# Fitting a nanobody to an acidic helix and its hydrophobic edge

How do you bind a surface where carboxylates sit right beside nonpolar side chains? Covering the nonpolar part is rewarding, but stripping water from an aspartate or glutamate is costly unless a polar partner takes its place. That was the problem on this DUF4160 domain-containing protein from Cyanophyceae, approached with a 126-residue nanobody. All structures and outcomes here came from a prediction model, and real binding may differ.

Target: MPTILYIRGWRLFFYSNEGTEPIHIHAQKAEKDCKYWLNVASYEIQEAYSYNMSGKDTREVRKIILQNFDDIVEEWERVFGGQ

Starting nanobody: QVQLQESGGGLVMTGGSLRLSCAVSGRTFGVAGSAWFRQAPGKEREFVSGMRYVRGITYSADSVKDRFTISRDKTKNTVYLQMNSLKPEDTAVYYCAAKGASRGRDVEPEEKYDYWGQGTQVTVSS

Numbering is sequential along each chain, with no antibody scheme applied. The target offered a helical face carrying Asp70, Asp71, Val73, Glu74, Trp76 and Glu77, next to strands and loops that included Pro22, Ile23 and Trp37 through Ala41. The nanobody's CDR1 lay on that neighboring patch, CDR2 met the acidic helix, and CDR3 reached Gly19, Ile23 and Trp76.

All mutations were in the nanobody. Each round was built on and compared with the baseline, the best design up to that point.

## Round 1: F29L

With F29L in CDR1, predicted affinity rose. Phe29 had rested against the target's Pro22, Trp37, Leu38 and Asn39. Leucine kept these except Leu38, and the binder's Val54 gained contact with target Glu74. The patch apparently did not need an aromatic ring, and a smaller hydrophobe may have let the loops settle better. Leu29 entered the baseline.

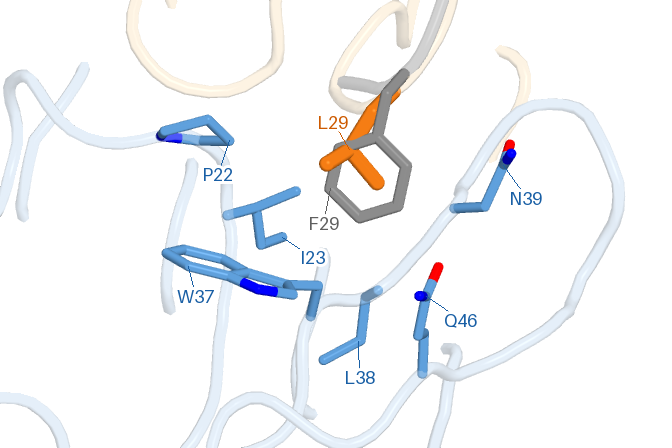
F29L near Pro22, Trp37, Leu38 and Asn39, with the old side chain gray, the new one orange and target residues blue. Each close-up shows one of several predicted models, with close polar atoms joined by dashes; the text follows the consensus of the predictions, so the two can differ.

## Round 2: A101I

A101I in CDR3 was strongly disfavored by the calculation. Ala101 had sat against target Ile23, whereas the isoleucine variant could not be placed reliably on the target. A hydrophobic neighbor does not guarantee spare room, and the branched side chain may have been too bulky.

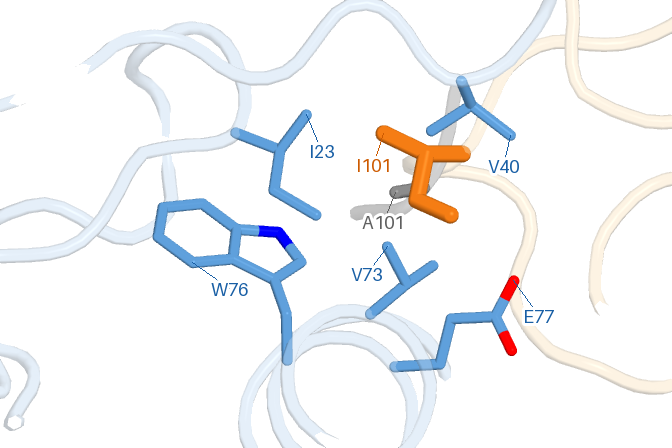
A101I with target Ile23, Val73 and Trp76.

## Round 3: R55G and R103G

Predicted affinity fell sharply with R55G and R103G. Arg55 in CDR2 had lain along the target's Asp70 and Glu74 and formed salt bridges to Asp71 and Glu74. Gly55 merely brushed Tyr43, and the binder's Val54 lost Glu74 too. Arg103 had only grazed target Gly81, and its replacement made no lasting contact. Losing the charge pairing at 55 was the likelier cause, though the two were not separated.

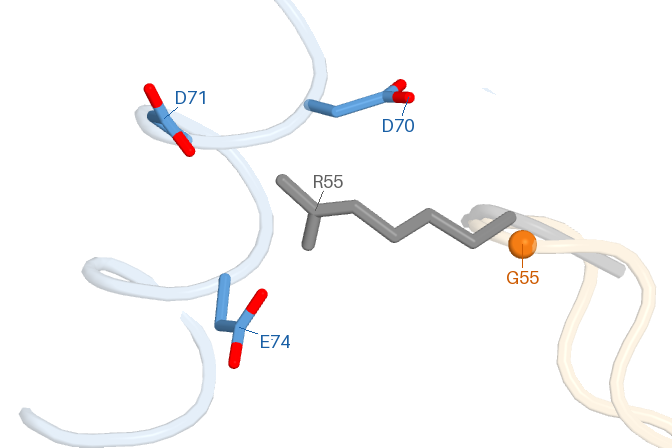
R55G with target Asp70, Asp71 and Glu74.

## Round 4: V54L and R105K

Combining V54L with R105K had a large negative predicted effect. Val54 had nestled against the target's Asp70, Val73 and Glu74, while Arg105 just reached Glu77. The variant had no dependable binding orientation. Both swaps look conservative, but leucine branches farther from the backbone than valine, and lysine lacks arginine's broad guanidinium group. Either difference could have mattered.

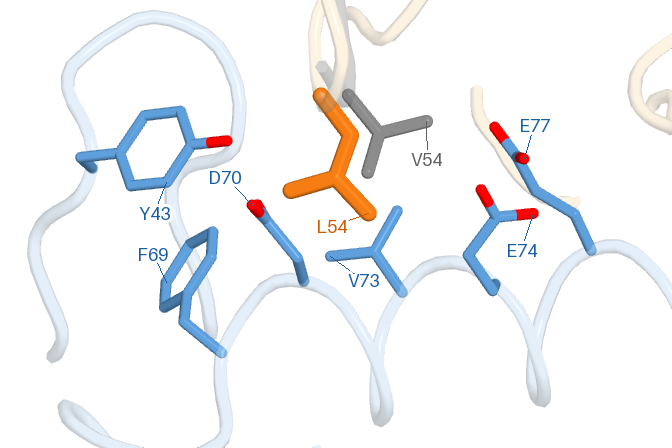
V54L overlaid on the baseline pose, near target Asp70, Val73 and Glu74.

## Round 5: T28R and A32D

For T28R plus A32D, predicted affinity was much lower. In CDR1, Thr28 had skimmed target Asn39 and Ala32 had leaned on Val40. No convincing complex emerged afterward. Aspartate would put a charge against a nonpolar side chain on an already acidic site, a plausible penalty, although the arginine may have contributed.

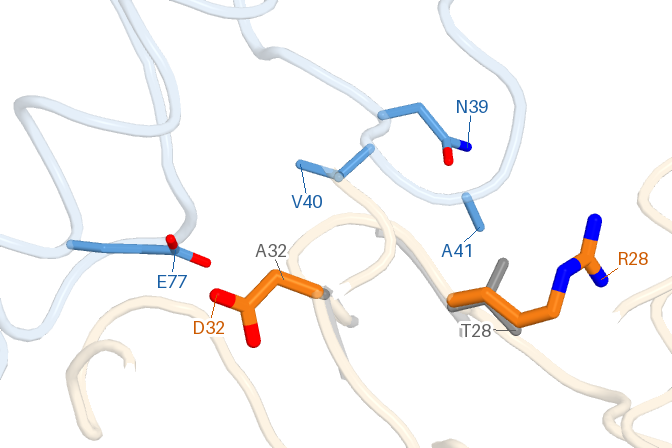
A32D and T28R superimposed on the baseline pose, near target Asn39, Val40 and Ala41.

## Round 6: G104Q

The calculation heavily disfavored G104Q. Gly104 had made only slight contact with the target's Glu77 and Gly81, yet glutamine left the docking uncertain. Those contacts explain little. Glycine may have allowed a close approach, or a CDR3 backbone turn that other residues find difficult.

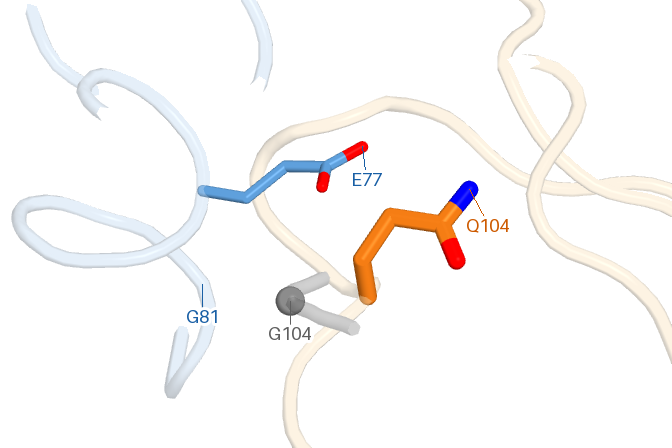
G104Q with target Glu77 and Gly81.

## Round 7: Y53F and G104E

Y53F together with G104E lowered predicted affinity greatly. Tyr53 had rested on target Ala41, and the model found no trustworthy arrangement for the variant. Phenylalanine kept the ring but dropped the hydroxyl, while glutamate again filled the glycine position and brought negative charge near target Glu77. Given round 6, the change at 104 could have been enough, so the hydroxyl's value remained unknown.

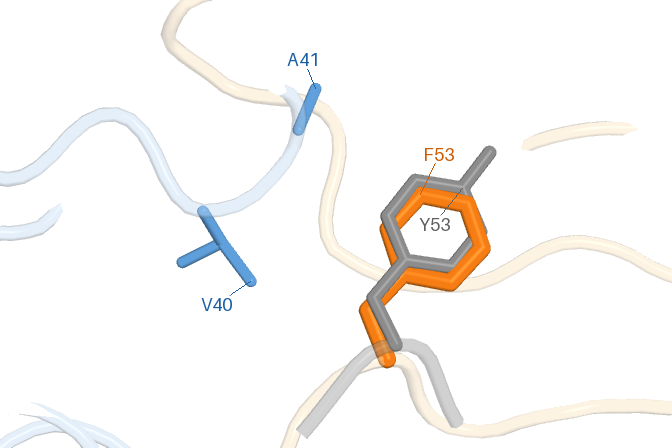
Y53F with target Val40 and Ala41.

## Round 8: T28N and V54I

T28N with V54I was favored by the calculation. Asn28 stayed at the margin, lightly touching target Asn39 and now Ala41. Ile54 held the same partners as valine: Asp70, Val73 and Glu74. Isoleucine preserves valine's beta branch and adds a carbon, which may have filled the space against the helix better, but neither mutation was tested alone.

Both were carried forward. In this baseline, the binder's Arg105 formed a salt bridge with target Glu74 and lay against Glu77.

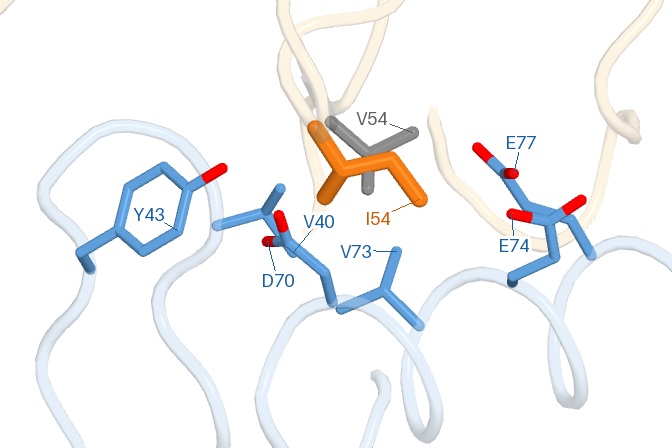
V54I with target Asp70, Val73 and Glu74.

## Round 9: G33A, S34T and R105A

Predicted affinity dropped steeply on introducing G33A, S34T and R105A. Alanine removed the side chain that had reached the target's Glu74 and Glu77, while Gly33 and Ser34 had no persistent target partners. The variant's placement was unreliable. Added bulk at 33 and 34 might have disturbed CDR1 from within, but the causes could not be untangled.

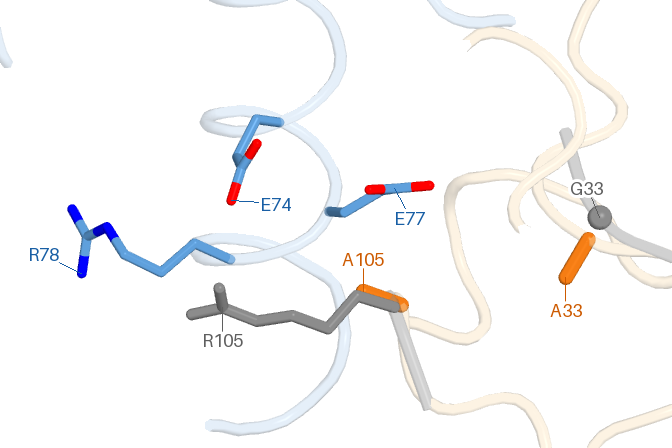
R105A and G33A laid onto the baseline pose, with target Glu74, Glu77 and Arg78.

## Round 10: I54K and S102T

The predicted effect of I54K and S102T was strongly negative. Ile54 had covered target Val73 and its acidic neighbors, and Ser102 had hydrogen-bonded to Trp76 and the Gly19 backbone. No well-defined complex remained. Lysine might seem suited to an acidic helix, but it gives up compact hydrophobic bulk. Threonine's extra methyl could also have pushed the hydroxyl out of line.

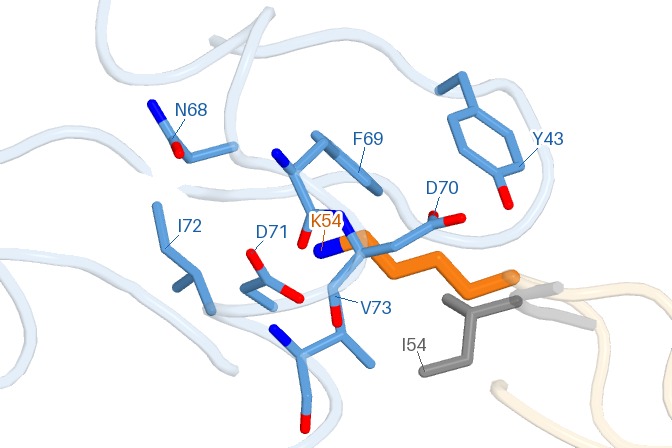
I54K overlaid on the baseline pose, near target Asp70, Asp71 and Val73.

## Round 11: S34T and R105A

S34T and R105A, this time with Gly33 intact, again gave far lower predicted affinity. The salt bridge to target Glu74 could no longer form, and the model settled on no clear orientation. So G33A was not needed for a drop like that in round 9. This pair could not distinguish the missing arginine from an indirect effect of threonine at 34.

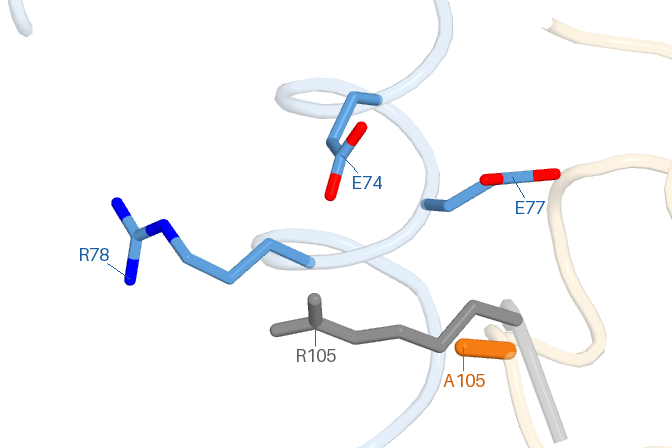
R105A superimposed on the baseline pose, with target Glu74, Glu77 and Arg78.

## Round 12: Y53K, R55M and S102V

The combination of Y53K, R55M and S102V was deeply disfavored in the calculation, and its docking was unresolved. It removed the ring against target Ala41, the charge paired with Asp71 and Glu74, and the hydroxyl bonded to Gly19 and Trp76. Methionine mimics arginine's long stem and valine is fairly small, but neither can replace those polar interactions. Any of the losses could have been responsible.

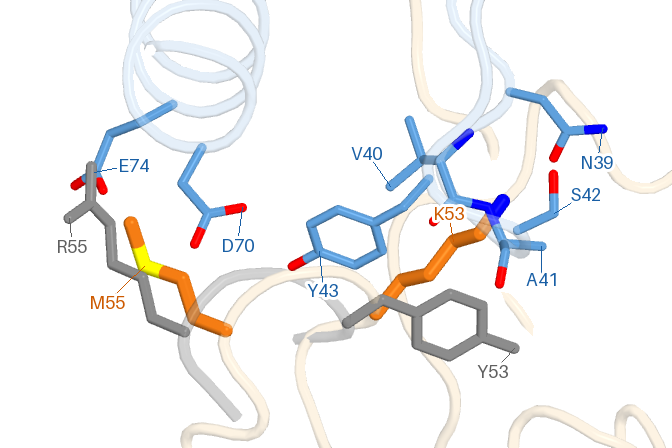
R55M and Y53K laid onto the baseline pose, near target Ala41, Tyr43, Asp70 and Glu74.

## Round 13: V31W

V31W sent predicted affinity far below the baseline. Val31 had made glancing contact with the target's Val40 and Ala41, and tryptophan yielded no credible complex. Light contact need not mean an empty pocket. The indole may have crowded the interface or reshaped CDR1.

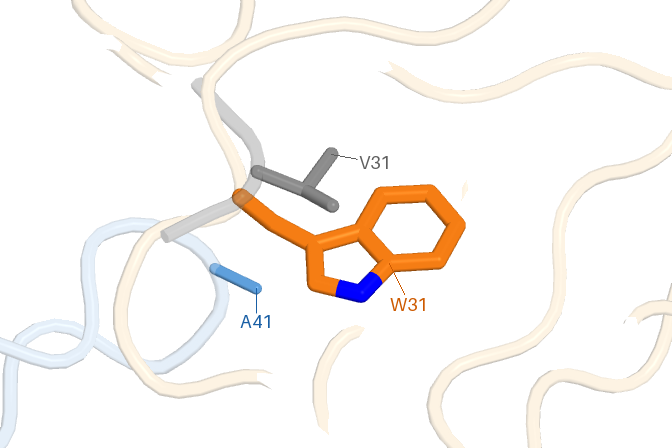
V31W with target Ala41.

## Round 14: R55H and A101V

With R55H and A101V, predicted affinity was markedly lower. His55 still met target Asp70 but lost the salt bridges to Asp71 and Glu74, as one might expect of a shorter, mostly neutral side chain. Val101 kept Ile23 and added Trp76. However, the nanobody shifted, and its Ser102 lost the hydrogen bond to target Gly19. The added nonpolar contact did not appear to compensate, and may itself have helped displace the loop.

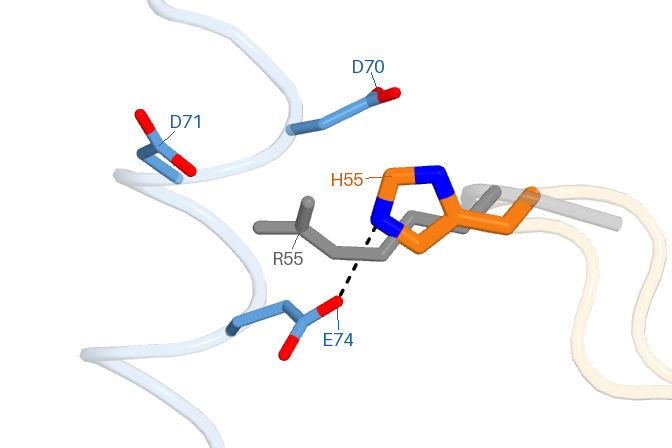
R55H with target Asp70, Asp71 and Glu74.

## Round 15: I54S

On its own, I54S caused a large fall in predicted affinity. Isoleucine had fitted against the target's Asp70, Val73 and Glu74, and with serine the binding geometry became uncertain. This isolated change suggested that position 54 needed nonpolar bulk despite the acids around it.

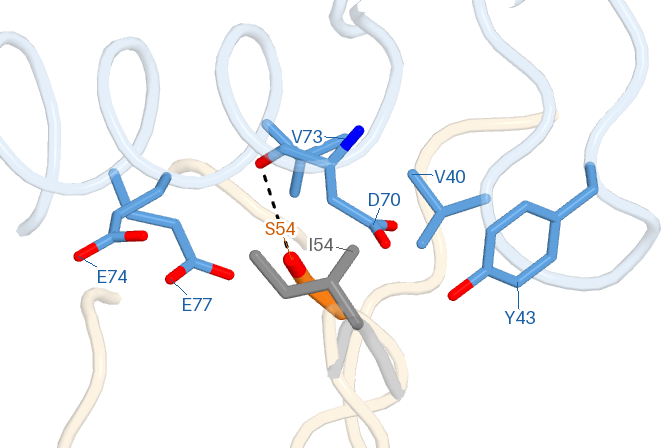
I54S with target Asp70, Val73 and Glu74.

## Round 16: L29N, A32V and Y53F

L29N, A32V and Y53F together had a severely negative predicted effect. Leu29 had contacted the target's Pro22, Trp37 and Asn39, with a backbone hydrogen bond to Val40. Ala32 had adjoined Val40, and Tyr53 had adjoined Ala41. The model could not position the variant with confidence. Asparagine is close to leucine in size but polar, making it a likely mismatch, though crowding at 32 or the lost hydroxyl at 53 may have contributed.

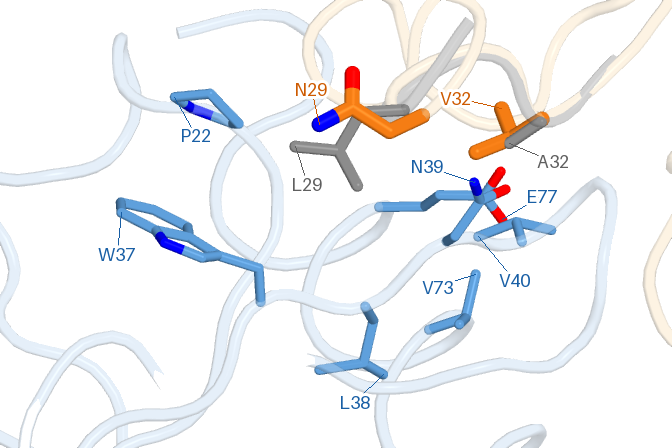
L29N and A32V near target Pro22, Trp37, Asn39 and Val40.

## Round 17: D114G

Predicted affinity plunged with D114G. Asp114 had no consistent contact with the target, yet the variant lacked a reliable docked structure. The interface contacts do not explain this. Glycine may have loosened the base of CDR3.

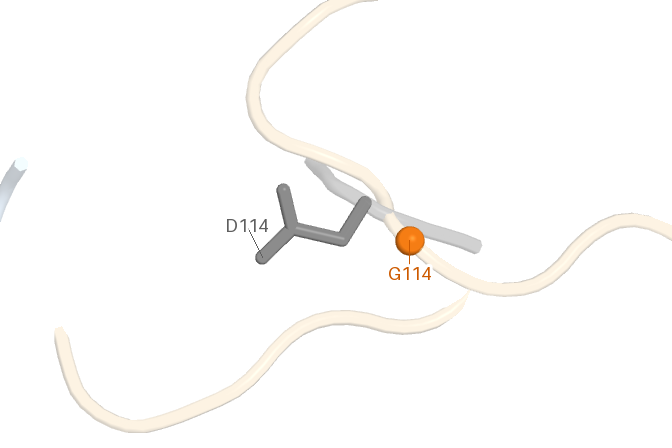
D114G, with no target residue near enough to be drawn.

## Round 18: I57R, G100L and R105A

With I57R, G100L and R105A, predicted affinity was higher. Positions 57 and 100 had no sustained target contact before or after. Ala105 gave up the salt bridge to target Glu74 and only skimmed Glu77, and the binder's Ser102 lost its bond to Gly19.

The contacts do not account for the gain. Leu100 might have stiffened CDR3, and Arg57 might have helped through long-range attraction to the acidic surface. Arg105 was dispensable in this setting, which cast suspicion on S34T in rounds 9 and 11 without proving it responsible. All three mutations were kept.

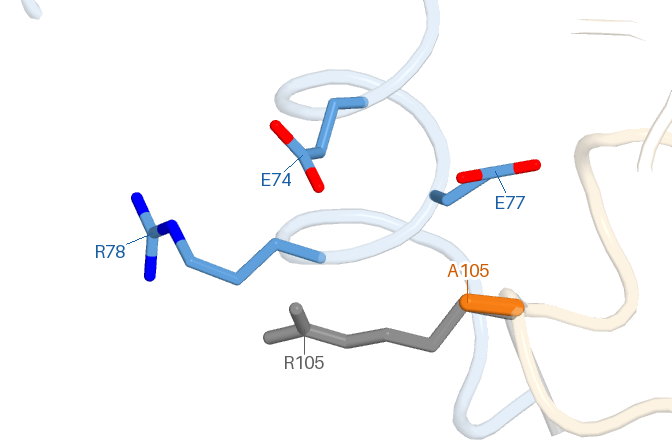
R105A with target Glu74, Glu77 and Arg78.

## The resulting design

The best design came from round 18 and carried T28N, F29L, V54I, I57R, G100L and R105A. The calculation favored it strongly over the start, and its interface was modelled with confidence.

Final nanobody: QVQLQESGGGLVMTGGSLRLSCAVSGRNLGVAGSAWFRQAPGKEREFVSGMRYIRGRTYSADSVKDRFTISRDKTKNTVYLQMNSLKPEDTAVYYCAAKLASRGADVEPEEKYDYWGQGTQVTVSS

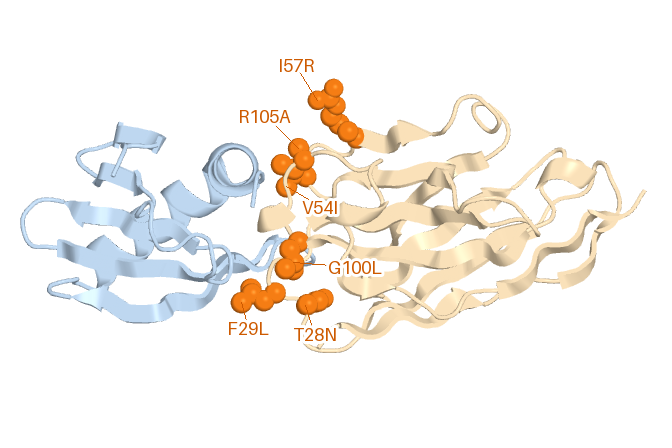
The whole final complex, with the target pale blue, the nanobody pale orange and side chains that differ from the start as orange spheres.

## What this target wants from a binder

The predictions favored a CDR2 that combined positive charge with a compact hydrophobe. The binder's Arg52 paired with target Glu74 and Glu77, and Arg55 with Asp71 and Glu74. Between them, beta-branched Ile54 covered Val73, while Tyr53 rested on Val40 and Ala41 and hydrogen-bonded to Tyr43 through backbone.

On the neighboring patch, they favored leucine at 29 against target Pro22 and Trp37, and retained a small alanine at 32 against Val40. The binder's Ser102 supplied a hydrogen bond to Trp76, and framework Arg72 bonded to the Ala41 backbone. Arg52 and Arg72 were never mutated, so their importance rested on the modelled contacts alone.

The clearest things to avoid, by these predictions, were serine at 54, large side chains at 31 and 101, and replacing Gly104 or Asp114. Every variant lacking Arg55 or Ser102 was also strongly disfavored, though always alongside other mutations.